Reshaping a minibinder against Rhodococcus aldoketomutase

The starting design is a 63-residue minibinder that lays its beta sheet against aldoketomutase from Rhodococcus. All structures and binding changes described here are computational predictions, not experimental observations.

Target, possibly one domain of the protein: MSASPDDSRSPALRAPEIALTALRVFDLARSVAFYVDGCGLFRVHDISTDTFDAIIVGQRNGAGGGVELIRERDPAAAIEPGSGFAKLVMSVDDVEGTTTASVECGGTVVMAPRALEHLGGLVLSTVRDPDGYIVEFVQRASS

Starting design: MSEKYVREYFKKKKNRVTVFVYSEDGVSAVWVVRRKNGKITVKGFDPKIPNAEEIVEKAKKML

Predicted structure:
Amino acid sequence: MSASPDDSRSPALRAPEIALTALRVFDLARSVAFYVDGCGLFRVHDISTDTFDAIIVGQRNGAGGGVELIRERDPAAAIEPGSGFAKLVMSVDDVEGTTTASVECGGTVVMAPRALEHLGGLVLSTVRDPDGYIVEFVQRASS
Amino acid sequence: MSEKYVREYFKKKKNRVTVFVYSEDGVSAVWVVRRKNGKITVKGFDPKIPNAEEIVEKAKKML
Repeated sequence: MSASPDDSRSPALRAPEIALTALRVFDLARSVAFYVDGCGLFRVHDISTDTFDAIIVGQRNGAGGGVELIRERDPAAAIEPGSGFAKLVMSVDDVEGTTTASVECGGTVVMAPRALEHLGGLVLSTVRDPDGYIVEFVQRASS
Repeated sequence: MSEKYVREYFKKKKNRVTVFVYSEDGVSAVWVVRRKNGKITVKGFDPKIPNAEEIVEKAKKML
């Protein structure tokens, strides 16, 4: 019994997706090393304009959103993140391993991996990226 | 006084020891000790952690 032929004829709008978080960085190569070699993201797209260069890092096929790393050409441009942006959060398969790799690739630890007892031992850590942005690694719920 | 008491945890791989350090006052750190080309490097080291030099020397001996 097919319960959904009328549903297939009534298209519905999908909820929007947050595609990217964009961060200004001082050094593109340094930031790419942190997010790719450290965090395990992939370099998926390069953008170049008269005023900036950018590199998008994320999943290999673009699923789940990504990070746009922006380097302004004007050397006087300052990175002023303000008080309102708190952190990026990434689900990862191995919090200890990802934290280790991120430290090797220019990260600075804010909170070493910790299991939260009231969440069934869910593990998380936080690091600062090379420009000082906070990144939180959270143990992915596995199958 | 409480800053002097820390717990450390080591995770070893062939040419690398990762040190996870936790103090009672909530300070924590992650240090990566690696052998590369016959030389030992330490990334993330925080000398303000209590017993930091003793702990990192232990990690170097585990390589």

The binder's Phe20, Val30 and Val32 cover a patch of target helix, strand and loop between Glu96 and Pro113. Binder Tyr22 and Ser28 hydrogen-bond to the loop's backbone, while Arg16 and Thr18 meet target Thr100. Binder Lys11 and Arg34 form salt bridges with target Glu96 and Glu104, respectively.

Each trial makes one or more swaps in the incumbent, the best design so far. Residues numbered 96 and above always belong to the target.

1. Problem: What do Y9R in strand 1 and V21I in strand 2 do? Solution: The variant ranks better and becomes the incumbent. Tyr9 only grazes target Glu96, whereas Arg9 forms a salt bridge with it. Ile21 brushes Ala112, and binder Ser28 trades its hydrogen bond to Ala112 for packing on Met111. The charge pair plausibly helps, though neither swap is tested alone.

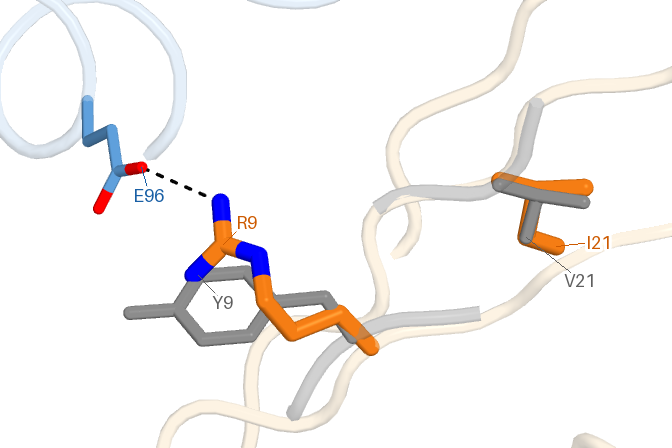
Y9R and V21I with target Glu96, showing old side chains in gray, new ones in orange and target residues in blue. Each close-up shows one of several predicted models, with close polar atoms joined by dashes; the text follows the consensus of the predictions, so the two can differ.

2. Problem: How does R9N fare with V30I in strand 3? Solution: It ranks far worse. No reliable pose emerges, so new contacts are unknown. Asn9 lacks the charge that pairs with Glu96, and isoleucine may crowd Val30's place among Thr99, Val103, Val109 and Ala112.

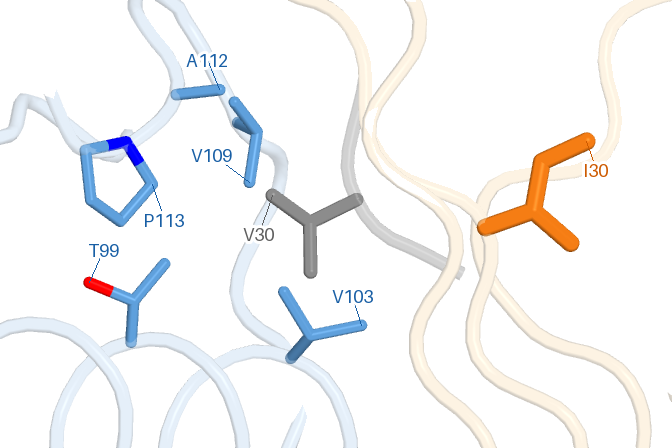
V30I overlaid on the earlier pose, with target Thr99, Val103, Val109 and Ala112.

3. Problem: What about F20W in strand 2 and A29L in strand 3? Solution: Predicted binding is far worse, and the binder's placement is uncertain. Phe20 rests on Glu96 and Pro113, while Ala29 skims Val109 and Ala112. Either larger replacement might fit poorly.

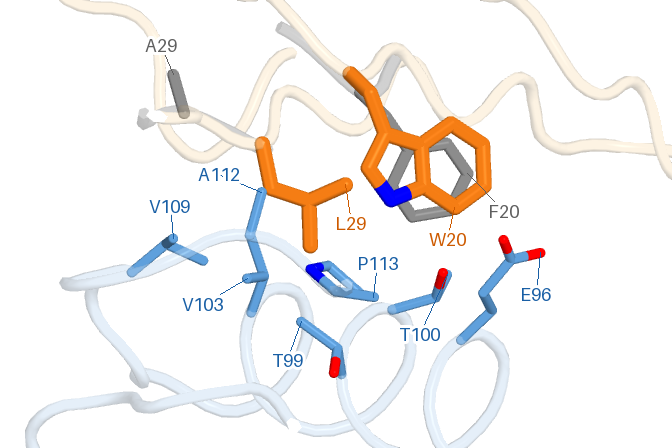
F20W and A29L on the earlier pose, with target Glu96, Val109, Ala112 and Pro113.

4. Problem: What follows from V30L plus the loop swap G44A? Solution: This pair ranks worse. Leu30 keeps Thr99, Val103 and Val109 but loses Ala112. Ala44 lightly touches Gly107 and Thr108 as well as Val103. Elsewhere, binder Val32 leaves Thr100, although Arg16 gains a salt bridge to Glu104 and Ser28 regains its hydrogen bond. The lost packing may outweigh these polar gains.

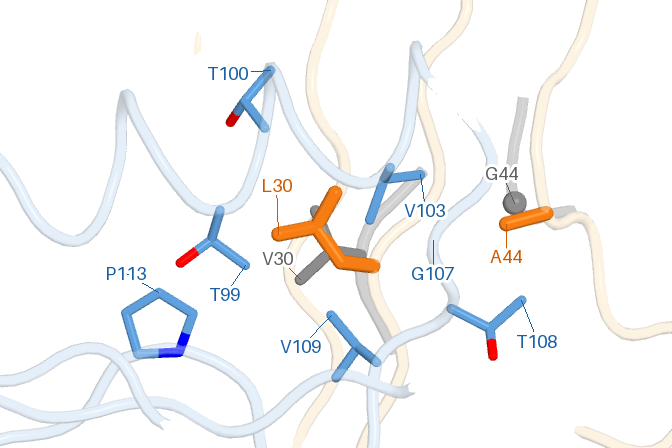
V30L and G44A with target Thr99, Val103, Gly107, Thr108 and Val109.

5. Problem: What does R34L in strand 3 do alone? Solution: The design is predicted to bind far worse, with no dependable pose. Leucine cannot reproduce Arg34's salt bridge to Glu104, which suggests that this charge pair is an important anchor.

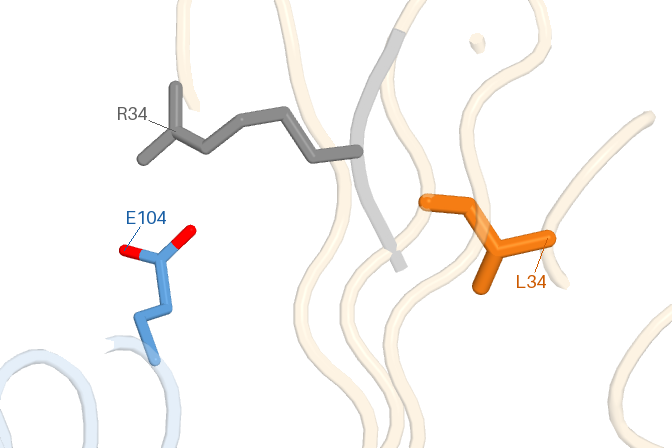
R34L overlaid on the earlier pose, beside target Glu104.

6. Problem: How does the single swap F20L fare? Solution: It ranks far worse and cannot be placed with confidence. Leucine is still hydrophobic, so the surface at Glu96 and Pro113 seems to favor the shape of phenylalanine's flat ring.

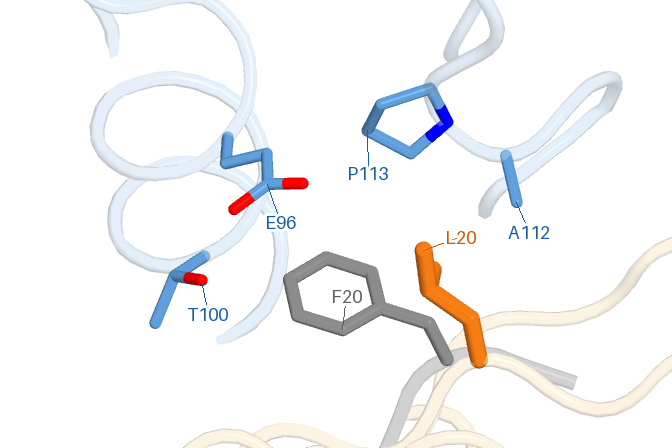
F20L on the earlier pose, with target Glu96, Thr100, Ala112 and Pro113.

7. Problem: What happens when A29V and V30A join K43P in strand 4? Solution: The trio ranks far worse, leaving the pose unresolved. Alanine would fill less of Val30's space, while proline removes the lysine lying against Glu104 and may disrupt the strand. The three effects cannot be separated.

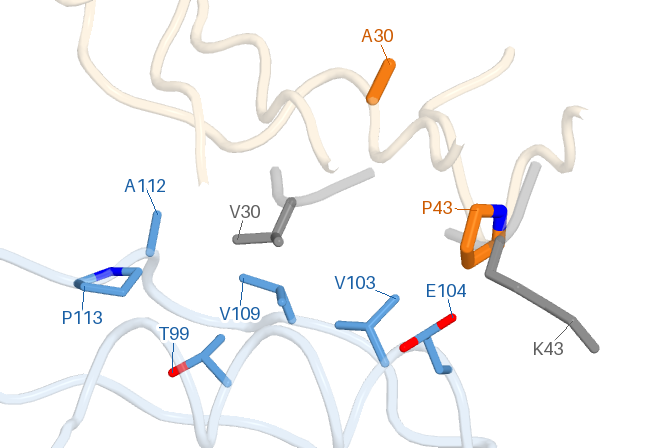
V30A and K43P on the earlier pose, with target Val103, Glu104, Val109 and Ala112.

8. Problem: What does A29N do by itself? Solution: Predicted binding is better, and the swap is carried forward. Like alanine, Asn29 only skims Val109 and Ala112. Neighboring Ser28 gives up Met111 and recovers its hydrogen bond to the Ala112 backbone, so the benefit may be indirect.

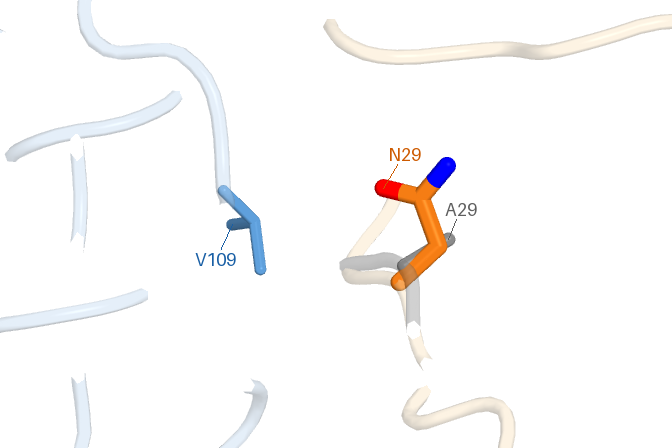
A29N beside target Val109.

9. Problem: How does Y22F in strand 2 combine with V30I and G44K? Solution: The combination ranks far worse and yields no trustworthy pose. Phenylalanine lacks the hydroxyl that probably bonds Tyr22 to the Pro113 backbone. Both other swaps add bulk near Val103, so any of the three could contribute.

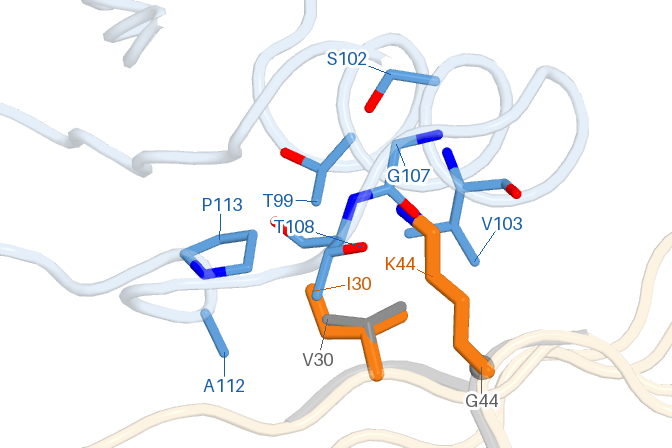
V30I and G44K on the earlier pose, with target Thr99, Val103, Gly107 and Ala112.

10. Problem: What comes of R16E in strand 2 with N29Q? Solution: The variant is predicted to bind far worse, and its contacts are uncertain. Arg16 lies against Thr100, and a glutamate there may be repelled by nearby Glu104. The longer Gln29 could also interfere.

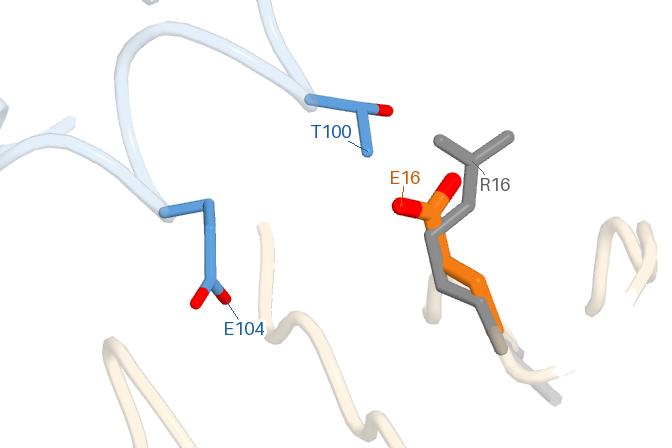
R16E with target Thr100 and Glu104.

11. Problem: What do the loop swaps E3G and N51K do with K61R in the helix? Solution: The ranking is about the same, and the incumbent stays. None of these positions holds a steady target contact before or after, consistent with the neutral result.

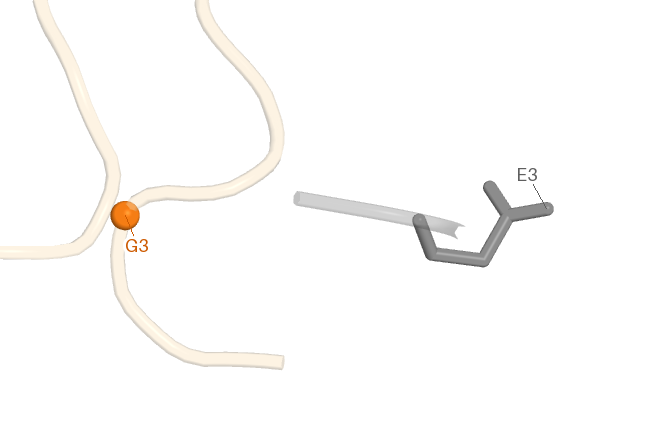
E3G, with the old binder overlaid on the new pose.

12. Problem: How does the loop swap F45Y fare? Solution: Predicted binding is essentially unchanged, so the swap is not kept. Neither ring steadily engages the target, leaving the added hydroxyl no evident partner there.

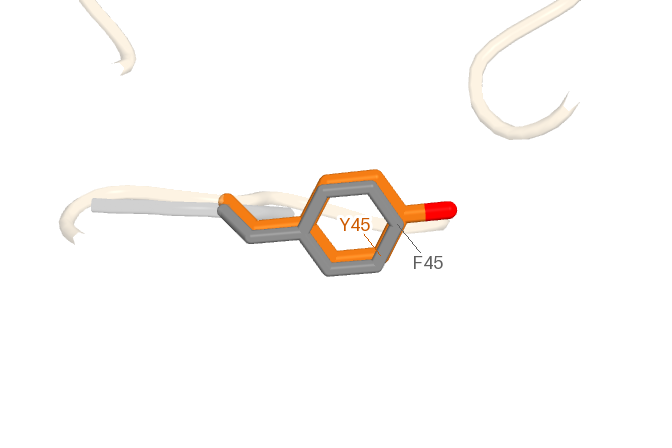
F45Y, with no target residue near enough to draw.

13. Problem: What if R16E is paired with F20Y? Solution: The design ranks far worse, without a reliable pose. Charge repulsion is again possible, and tyrosine's hydroxyl may be awkward where Phe20 meets Glu96 and Pro113. Neither swap is isolated.

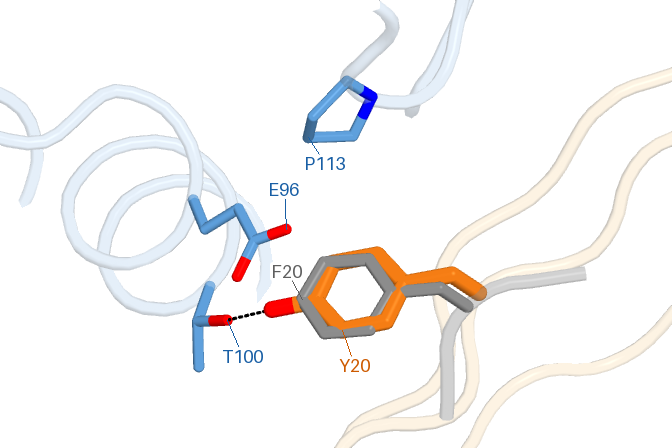
F20Y with target Glu96, Thr100 and Pro113.

14. Problem: What results from the loop swaps E3G and Y5E with S23L in strand 2? Solution: This variant ranks better and becomes the incumbent. None of the old or new residues makes steady contact with the target, so the contacts do not explain the gain.

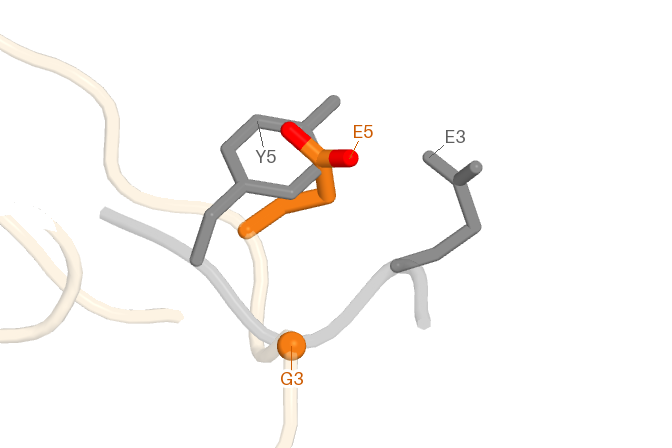
E3G and Y5E, with the old binder overlaid on the new pose.

15. Problem: What does R34F do? Solution: It ranks worse. Phe34 leans against Glu104, but the salt bridge is gone. The loss is smaller than with leucine, perhaps because the broad ring offers some compensating packing.

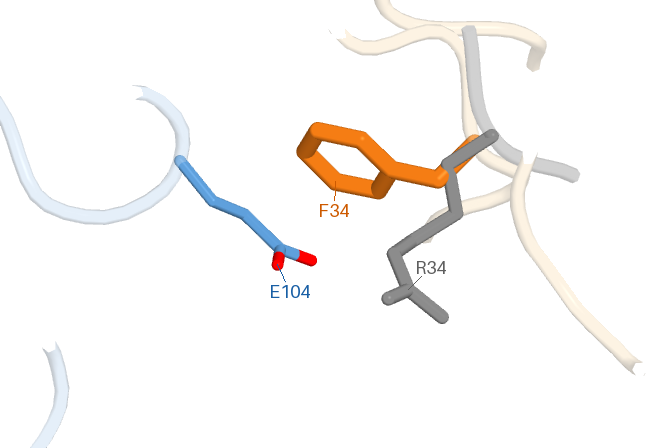
R34F beside target Glu104.

16. Problem: How does G44T fare alone? Solution: The design is predicted to bind worse. Thr44 packs against Val103, which glycine hardly reaches, and binder Tyr22 gains contact with Arg114. These additions do not explain the loss; the loop may favor glycine's backbone freedom.

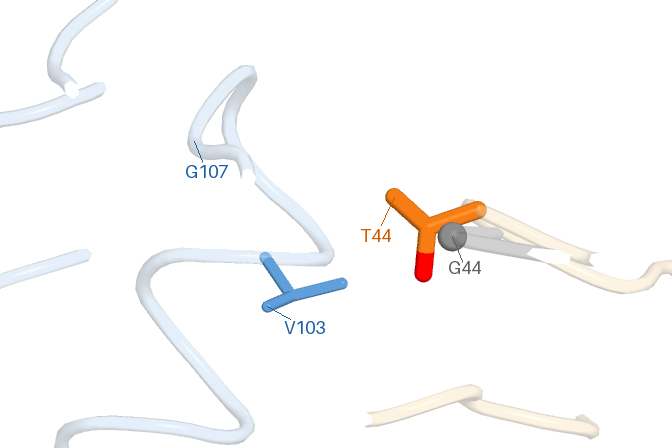
G44T with target Val103 and Gly107.

17. Problem: What happens with Y22F and R34V together? Solution: They rank far worse, and no pose is convincing. Valine cannot form the salt bridge to Glu104, and Phe22 probably forfeits the hydrogen bond to Pro113. The other swaps at position 34 suggest that losing arginine accounts for at least part of the drop.

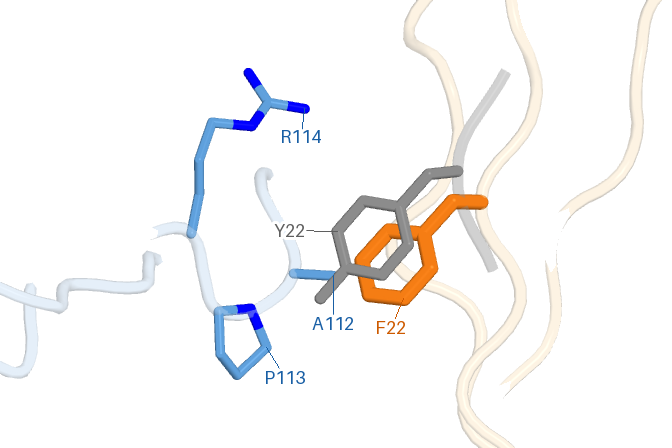
Y22F on the earlier pose, with target Ala112, Pro113 and Arg114.

The best design overall comes from trial 14 and carries E3G, Y5E, Y9R, V21I, S23L and A29N. It ranks far better than the start, and its interface is predicted with confidence.

Final design: MSGKEVRERFKKKKNRVTVFIYLEDGVSNVWVVRRKNGKITVKGFDPKIPNAEEIVEKAKKML

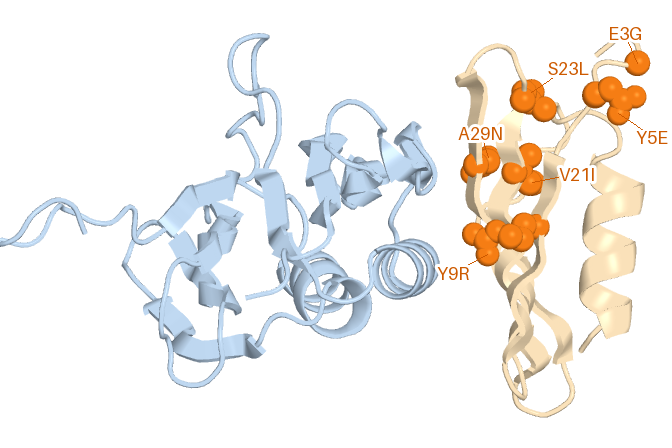
The final complex, with the target pale blue, the binder pale orange and side chains that differ from the start as orange spheres.

Against this target, the predictions favor a closely fitted hydrophobic center flanked by positive charges. On the binder, Arg9 and Lys11 pair with target Glu96, and Arg34 pairs with Glu104. Between them, Phe20 supplies a plain aromatic ring, while the compact Val30 and Val32 cover the surface around target Val103. Binder Arg16 and Thr18 rest on Thr100, with Thr18 adding a hydrogen bond. The hydroxyl-bearing Tyr22 and Ser28 bond to the target backbone at Pro113 and Ala112, and asparagine is favored at neighboring position 29.

The predictions argue against hydrophobic replacements for Arg34, leucine at 20 and threonine at 44. Resizing Val30, enlarging Phe20, removing the Tyr22 hydroxyl and making position 16 acidic also look unfavorable, although those swaps appear only in combinations. Extra contact alone does not ensure better predicted binding.